Client: The target is a macro domain-containing protein, with this sequence: MPLNFREIHGDLFSASSNTSLAHCVSRDMCMGKGIATLFRDKFGQIDELKSQNVPIGDCAYITADDRCVFYLVTKEKYFHKPTMTTLESSLRIMRDLCMKNNVHHLAMPRIGCGLDKLNWNQVSKLIQHVFAEDDIEITIYTI

The starting minibinder is: GMSKKERKRLLDFFEVVLKEAEKEEPELKELDFDAENFDIDKFFGLVRRYLRKAKKKGSGIAEVIEFVDENLDKLKAWLSSDDN

This is the structural model for those sequences.
């Protein structure tokens, strides 16, 4: 079945318990503000994430409640800027991890927004391009 | 714009300032850097407020504070742009 991509208004953490989650982080795993704080509080395992030693352009993950939680590593520090090239690299690795782990439901916020200054229309098209031929439902949550 | 080397140095010094500013400017802890409506002017306003206070009362990192203060407009312009 092909990609099913949708955007909805709602709380990302209201996604069903079998829906895998993703968000962007800096390589230092400084998860002190915004949605990253909620991921940190809900799932923990920060020492494990740091031990994965994932470089910029890659993707770390953990398993929680029989689903994956993906951490797209797109920049060195929280106040640095990613590039579309770095984001694409991270997304392609996440796609490979989704296939390996049989992830068919994935939810994320509008990544690349805020201080990252990426254009959501471009990011949205990139996500759809990377996952175009996969049997996966991707839901973007906005508030 | 800034060269890659200049930007790295400025970002390194800025990190030191941010760590100290978060201790003195509690509103910095409330900002959501991932929000679509992230207010970059408010962010830099809080940083300027910290820098002004730190220069006035003295600081163990005075050289870092002066360097960041002198280059803050360049940093804000870069963070506000599409450039990397």
């Amino acid at each position: 079945m092909p990609l099913n991509f949708r955007e909805i208004h709602g709380d990302l953490f209201s996604a069903s318990s079998n829906t895998s989650l993703a968000h962007c982080v800096s390589r230092d795993m400084c998860m002190g503000k915004g949605i990253a704080t909620l991921f940190r509080d809900k799932f923990g395992q920060i020492d494990e994430l740091k031990s994965q030693n994932v470089p910029i352009g890659d993707c770390a993950y953990i398993t929680a409640d029989d689903r994956c939680v993906f951490y797209l590593v797109t920049k060195e520090k929280y106040f640095h800027k990613p590039t579309m090239t770095t984001l694409e690299s991270s997304l392609r690795i996440m796609r490979d991890l989704c296939m390996k782990n049989n992830v068919h439901h994935l939810a994320m916020p509008r990544i690349g927004c805020g201080l990252d200054k990426l254009n959501w229309n471009q990011v949205s098209k990139l996500i759809q391009h990377v996952f175009a031929e996969d049997d996966i439902e991707i839901t973007i949550y906005t508030i | 714009g800034m060269s890659k080397k200049e930007r790295k140095r400025l970002l390194d010094f800025f990190e030191v300032v941010l760590k100290e500013a978060e201790k003195e400017e509690p509103e910095l802890k409330e900002l959501d850097f991932d929000a679509e409506n992230f207010d970059i002017d408010k962010f830099f306003g809080l940083v300027r407020r910290y820098l002004r206070k730190a220069k006035k009362k003295g600081s163990g990192i005075a050289e870092v504070i002066e360097f960041v203060d002198e280059n803050l407009d360049k940093l804000k312009a870069w963070l506000s742009s599409d450039d990397n």

Consultant: All structures and binding effects here are computed predictions, not experimental findings.

Client: Is the binder swap Leu11Thr predicted to engage the target more strongly?

Consultant: No, far less strongly, so the starting design remains the incumbent. Leu11, in the binder's first helix, rests against the target's Phe79 and His80. With threonine there is no reliable placement of the binder. A shorter, more polar side chain probably covers those rings poorly.

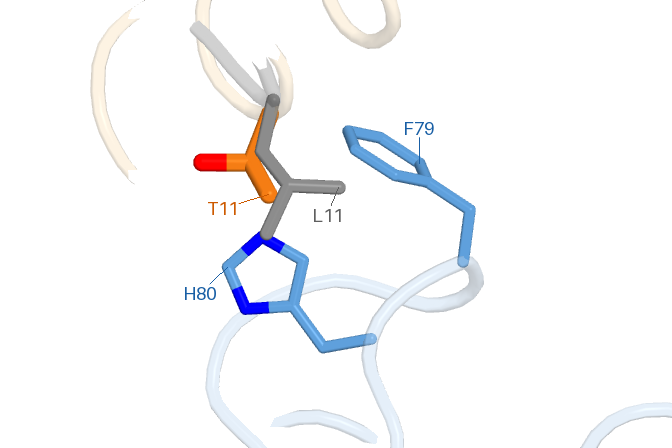
Leu11Thr overlaid on the incumbent's pose, with the old side chain gray, the new one orange, and target Phe79 and His80 blue. These views use one predicted model apiece and draw its polar contacts as dashes; the description keeps to bonds found in a majority of the models.

Client: Predict the direction in which Ser81Ile shifts affinity.

Consultant: Downward; predicted affinity drops sharply. Binder Ser81, in the tail loop, makes a backbone hydrogen bond to target Lys81. The variant has no dependable bound structure. Bulky, branched isoleucine may disfavor the loop shape that presents that backbone.

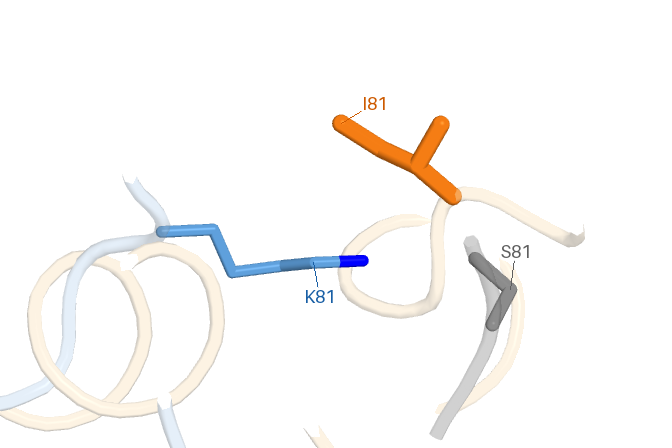
Ser81Ile overlaid on the incumbent's pose, beside target Lys81.

Client: Is Ile65Leu a gain or a loss for binding?

Consultant: A large predicted loss. Binder Ile65, in the fourth helix, has no consistent contact with the target, yet the design's position becomes uncertain. The contacts don't explain this, though the altered branching could disturb the binder's own packing.

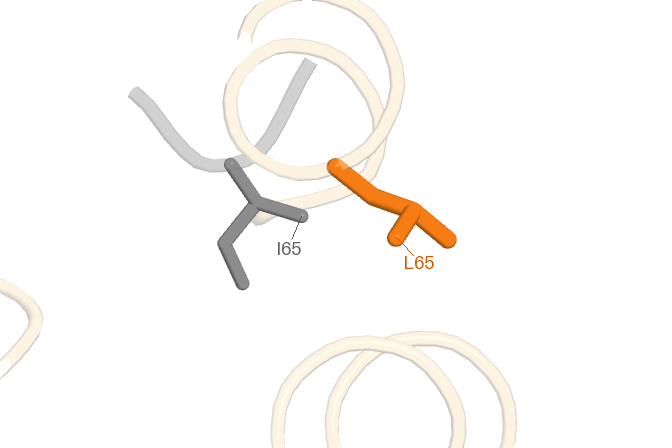
Ile65Leu overlaid on the incumbent's pose, with no target residue near enough to draw.

Client: Will Glu30Tyr strengthen the modelled binding?

Consultant: No, it is expected to weaken it greatly. Glu30, in the binder's second helix, also lacks a steady partner on the target, and tyrosine leaves the complex unresolved. The contacts offer no reason why trading this charge for a ring costs so much.

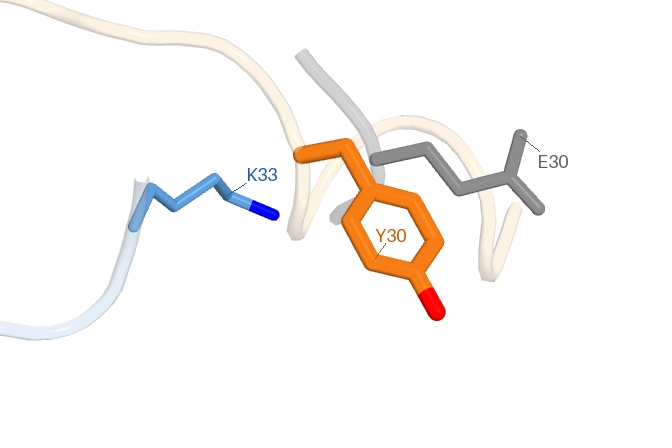
Glu30Tyr overlaid on the incumbent's pose, near target Lys33.

Client: Which way does Leu79Tyr move predicted affinity?

Consultant: Steeply downward. Leu79, in the binder's fourth helix, nestles against target Lys81 and Leu115, a natural fit for a nonpolar side chain. Tyrosine yields no trustworthy arrangement, which suggests that this design has trouble accommodating the larger ring.

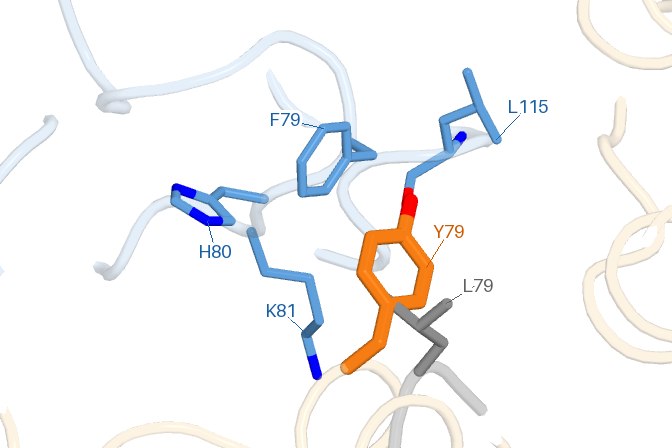
Leu79Tyr with target Phe79, His80, Lys81 and Leu115.

Client: Is Glu15Asp + Glu36Lys a gain or a loss?

Consultant: A heavy loss in predicted binding. Binder Glu15, in the first helix, forms a salt bridge with target Lys77, and binder Glu36, in the central loop, forms one with target Arg110. The variant cannot be placed reliably. Aspartate shortens the reach and lysine puts a positive charge near arginine, so either swap could be responsible.

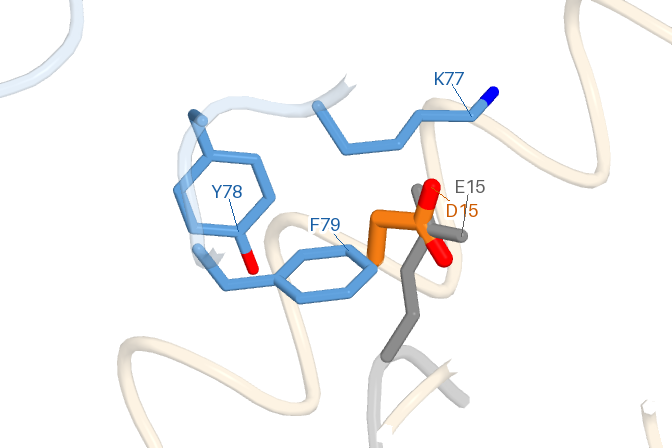
Glu15Asp with target Lys77, Tyr78 and Phe79.

Client: Is Phe33Gly expected to hold the target more tightly?

Consultant: No, less tightly. Phe33, in the binder's central loop, lies against target Lys33, Tyr78 and Leu115, and shares a backbone-to-backbone hydrogen bond with that leucine. Glycine leaves the binding mode unclear, plausibly because it removes the ring and loosens the loop.

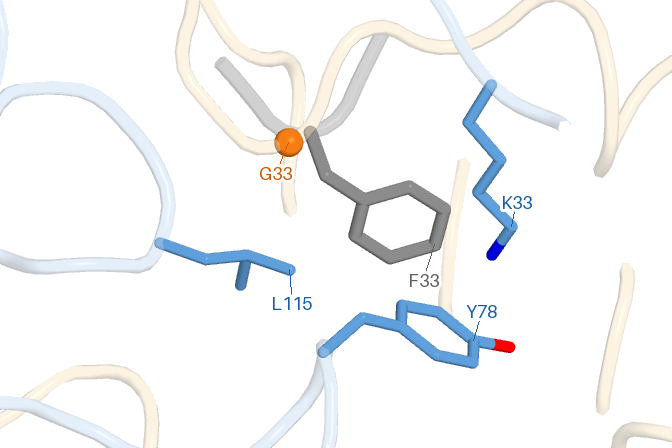
Phe33Gly with target Lys33, Tyr78 and Leu115.

Client: Predict how Glu22Ile + Glu36Leu shifts affinity.

Consultant: Expected affinity falls a long way. Binder Glu22, in the first helix, hydrogen-bonds to target Tyr78, while binder Glu36 touches target Cys113 and pairs with Arg110. No convincing complex emerges. Nonpolar side chains can supply neither the hydrogen bond nor the salt bridge, but the swaps' effects cannot be separated.

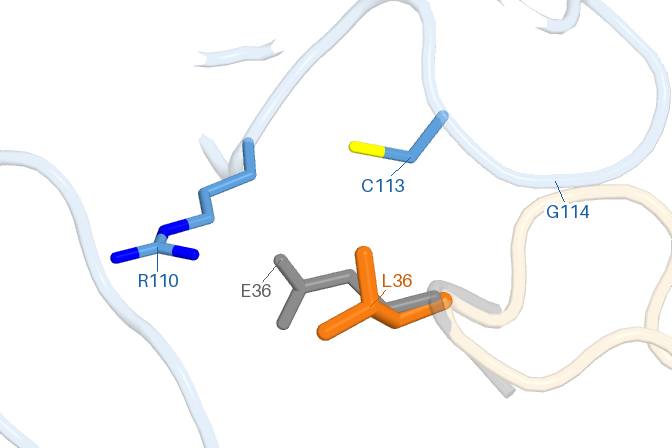
Glu36Leu with target Arg110, Cys113 and Gly114.

Client: Does Glu22Asp count as a gain or a loss?

Consultant: A large computed loss, with no settled bound position. Aspartate keeps the charge but is one carbon shorter, so it may fail to reach target Tyr78. Charge alone seems insufficient here.

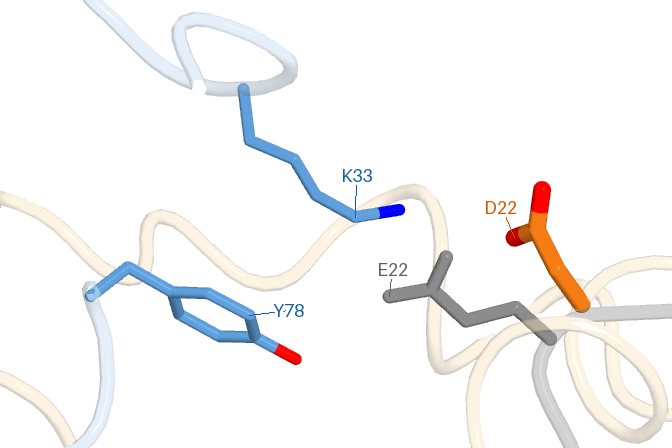
Glu22Asp overlaid on the incumbent's pose, with target Lys33 and Tyr78.

Client: Will Glu15Tyr give stronger predicted engagement?

Consultant: No, much weaker, and the starting design is still the incumbent. Binder Glu15 leans on target Lys77 and Phe79, close to the like charge of target Asp28. Tyrosine would remove that repulsion, but also the Lys77 salt bridge, and its placement is uncertain. The bridge may matter more, or the ring may not fit.

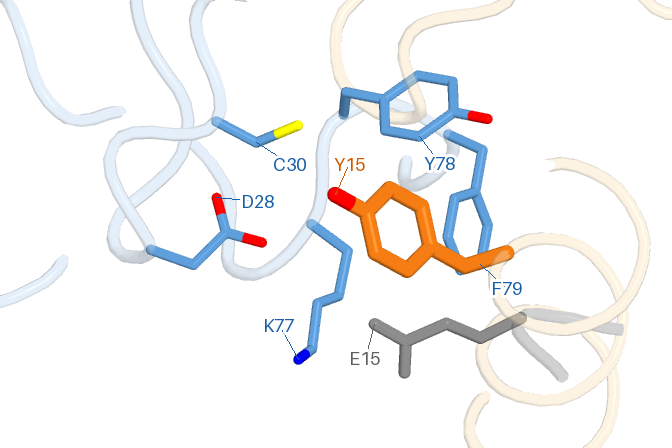
Glu15Tyr overlaid on the incumbent's pose, with target Asp28, Lys77, Tyr78 and Phe79.

Client: In which direction does Asp34Gln shift affinity?

Consultant: Upward; predicted affinity rises, and this design becomes the incumbent. Asp34, in the binder's central loop, only grazes target Ile35, Cys113 and Gly114. Glutamine hydrogen-bonds to the backbone of target Cys24, in a strand. Its longer, neutral side chain can both donate and accept hydrogen bonds, which probably suits this site better than a short acid.

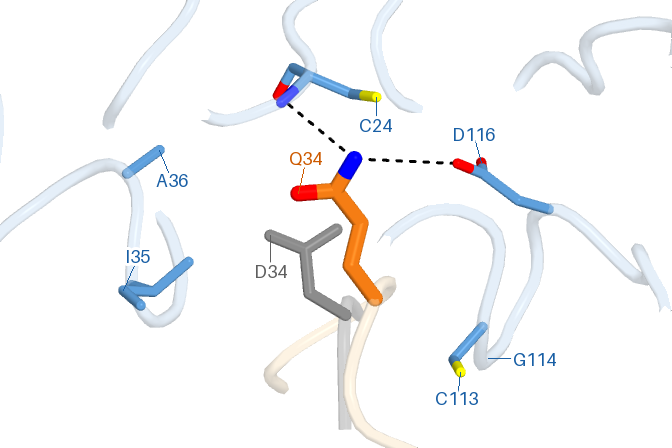
Asp34Gln with target Cys24, Ile35, Cys113 and Gly114.

Client: Is Trp78Ser + Ser80Ala a gain or a loss?

Consultant: A predicted gain, and both swaps, in the fourth helix, join the incumbent. Binder Ser78 keeps the backbone hydrogen bond to target Lys81 but gives up tryptophan's packing there. Binder Ser80 brushes target Lys117, and alanine only skims that residue and Lys81.

Elsewhere, binder Asp82 gains a salt bridge with target Lys117, and binder Asn84 bonds to the backbone of target Asp116. Target Lys81 trades a backbone bond with binder Asp83 for one with binder Leu79. Binder Leu11 and Leu79 lose touch with target His80 and Leu115, respectively. Alanine's preference for helices might help, but neither swap can be credited alone.

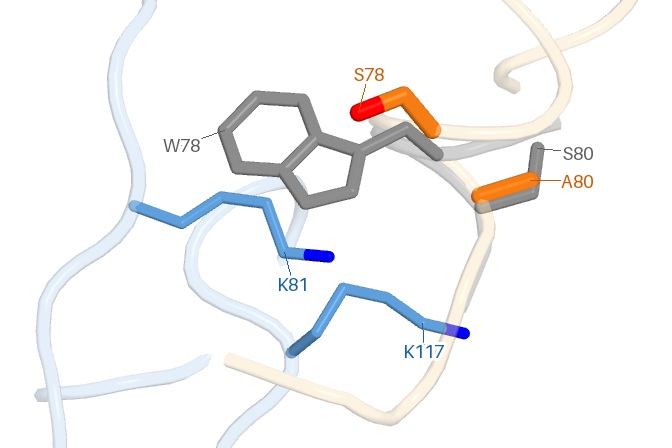
Trp78Ser + Ser80Ala with target Lys81 and Lys117.

Client: Will Leu79Tyr let this incumbent engage the target more strongly?

Consultant: Yes, it is predicted to, and the swap is kept. Binder Leu79 here contacts only target Lys81. Tyrosine lies against both Lys81 and Leu115 and hydrogen-bonds to the backbone of target Phe79. Binder Ile40 and Phe43 also meet target Leu115, and binder Leu11 regains target His80, although the tail loses hydrogen bonds and its salt bridge.

The same swap fares very badly in the starting design, so its value depends on its surroundings. The intervening swaps may let the ring settle where its hydroxyl finds a partner.

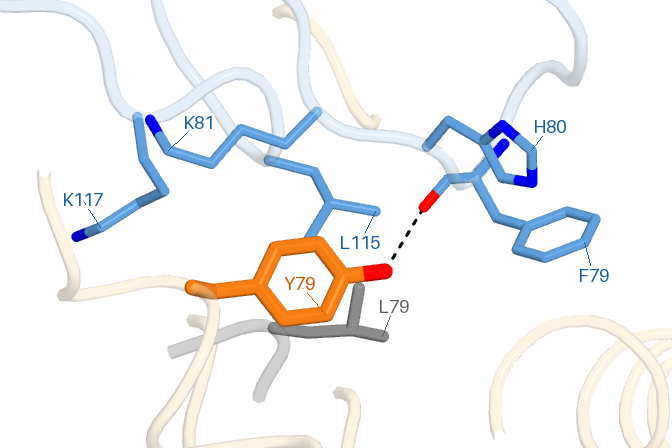
Leu79Tyr with target Phe79, His80, Lys81, Leu115 and Lys117.

Client: Predict which way Leu28Met moves affinity.

Consultant: Neither way; predicted affinity is about unchanged, and the incumbent stays. Either residue, in the binder's second helix, bonds to target Lys33 through its backbone, so the side chain may matter little. Neighboring binder Lys29 loses its own bond to that lysine without evident cost.

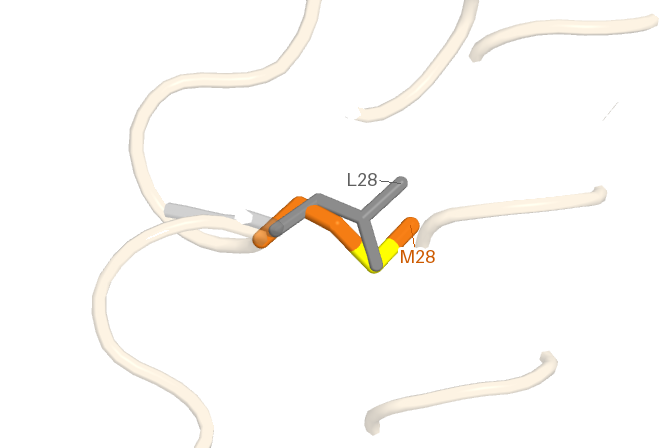
Leu28Met, with no target residue close enough to show.

Client: Is Leu31Phe a gain or a loss for binding?

Consultant: A modelled loss, so it is left out. Binder Leu31, in the central loop, scarcely reaches target Lys33, and phenylalanine adds only a glancing touch on target Gly34. Meanwhile binder Lys29 loses its bond to Lys33, and binder Ile40 and Phe43 leave target Leu115. The extra bulk may distort the loop.

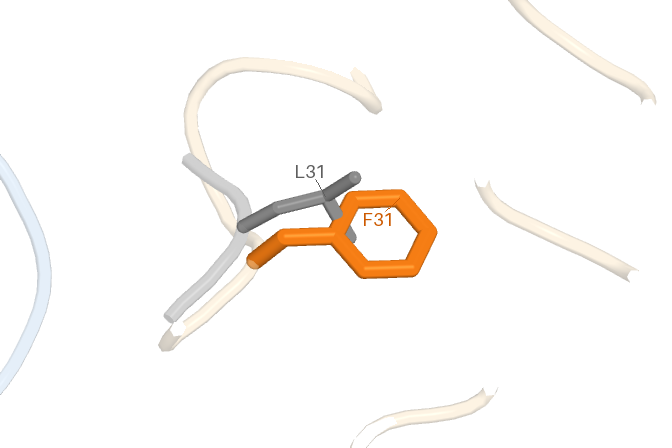
Leu31Phe, with no target residue within drawing range.

Client: Is Gln34Asp expected to bind more strongly?

Consultant: No, far less strongly, so glutamine stays. The reversal removes the amide that bonds to the backbone of target Cys24, and the binder no longer has a credible placement. This supports the inference that glutamine's reach and neutrality matter, even with the fourth helix altered.

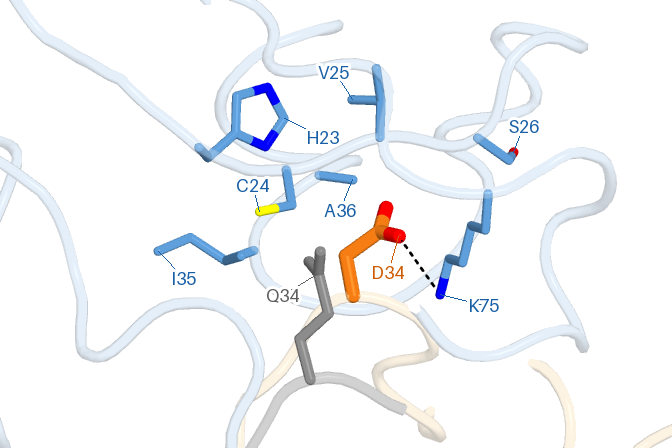
Gln34Asp with target His23, Cys24, Val25 and Ile35.

Client: Where does Ser78Trp send predicted affinity?

Consultant: Upward, making this design the incumbent. Binder Ser78 by now has no lasting target contact, whereas tryptophan lies against target Lys81 and makes a backbone hydrogen bond to it. A broad ring suits lysine's long hydrocarbon stem. Binder Ala80 and Ser81 gain backbone bonds to target Lys117 and Lys81, respectively, and binder Asp82 recovers its salt bridge, while binder Leu11 and Ile40 slip off target His80 and Leu115. This hints that the earlier paired swap did not owe its gain to removing tryptophan.

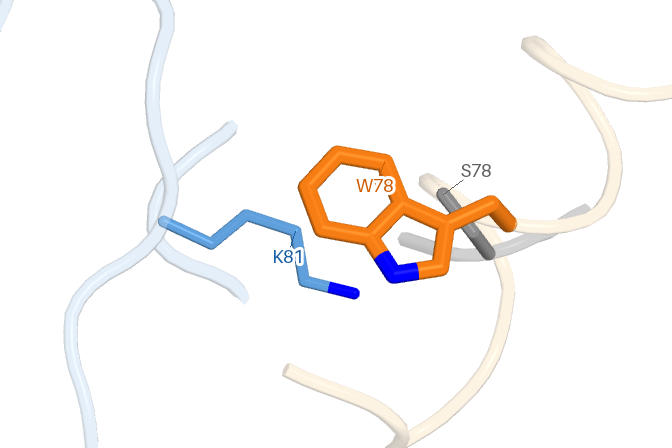
Ser78Trp beside target Lys81.

Client: Does Ser81Glu come out as a gain or a loss?

Consultant: Neither; it is a predicted wash, and the incumbent holds. Glutamate keeps the backbone bond to target Lys81 without adding a salt bridge. Binder Leu11 regains target His80, but binder Tyr79 comes off Lys81, and binder Ala80 and Asp82 release target Lys117. Given the isoleucine result, this position may tolerate polar side chains better than branched, greasy ones, though the backgrounds differ.

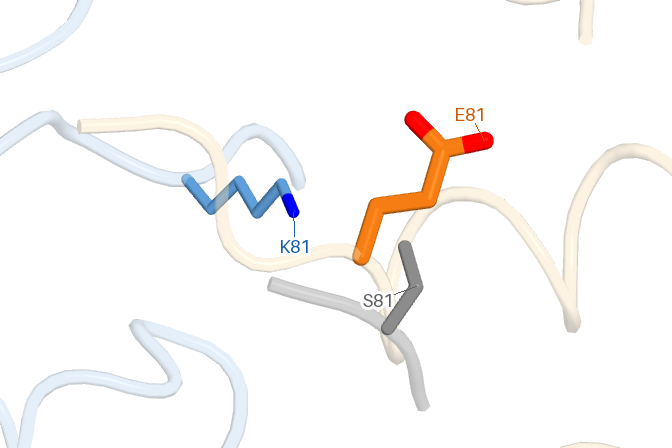
Ser81Glu beside target Lys81.

Client: With binder Trp78 restored, will Leu31Phe strengthen predicted binding?

Consultant: No, it is expected to weaken it, so leucine stays. Both residues merely brush target Lys33. Binder Gln34, Tyr79 and Asn84 gain contacts with target Asp116, Phe79 and Lys81, respectively. However, binder Phe14 loses its packing against target Phe79, as do binder Leu18 and Glu22 against target Tyr78. In both backgrounds, the ring seems to unsettle contacts elsewhere while adding little of its own.

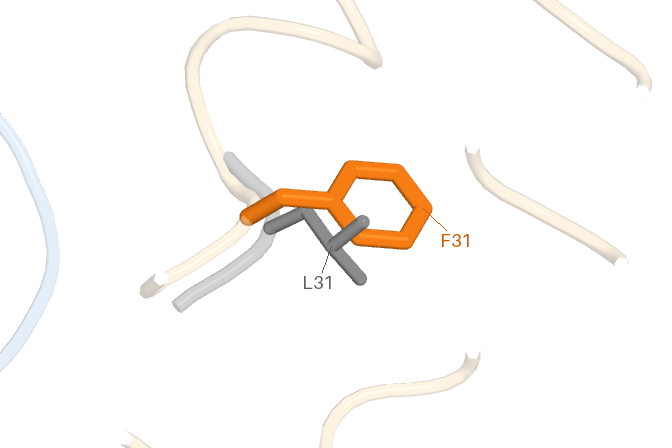
Leu31Phe, with no target residue near enough to appear.

Client: Which design is best overall?

Consultant: The incumbent, carrying Asp34Gln + Leu79Tyr + Ser80Ala, is predicted to bind far better than the start, with a confidently modelled interface. Its sequence is: GMSKKERKRLLDFFEVVLKEAEKEEPELKELDFQAENFDIDKFFGLVRRYLRKAKKKGSGIAEVIEFVDENLDKLKAWYASDDN

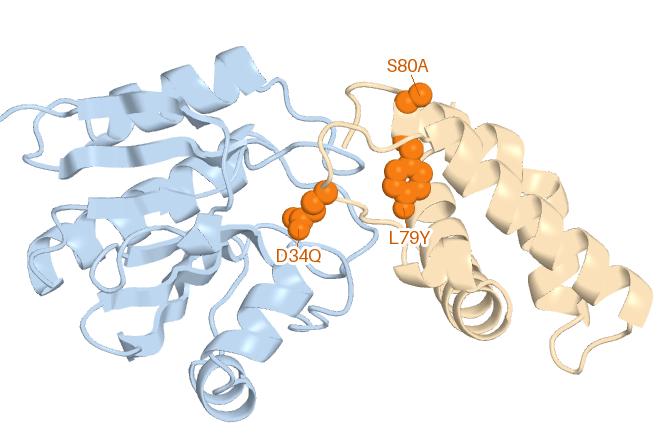
The whole final complex, with the target pale blue, the binder pale orange, and the side chains of Asp34Gln + Leu79Tyr + Ser80Ala as orange spheres.

Client: What does this target want from a binder?

Consultant: The predictions favor nonpolar cover for the target's loop residues Tyr78, Phe79 and Leu115. The binder supplies it with Leu11, Phe14 and Leu18 in the first helix, together with Phe33, Phe38 and Phe43. Around that patch they favor long acidic side chains: binder Glu15 for target Lys77, Glu22 for target Lys33 and Tyr78, and Glu36 for target Arg110, although Glu36 is never swapped alone.

The binder's central loop does best with glutamine at 34, reaching the backbone of target Cys24, while its own backbone pairs with target Gly114 and Leu115. In the fourth helix, the preference is for Trp78 against target Lys81 and Tyr79 bonding to the backbone of target Phe79, though tyrosine helps only in a design already carrying Gln34 and Ala80.

The predictions argue against shortening binder residues 11, 22, 33 or 34, and against tyrosine at 15, phenylalanine at 31 or isoleucine at 81. Even positions without steady target contact, such as binder Glu30 and Ile65, should not be assumed free to change.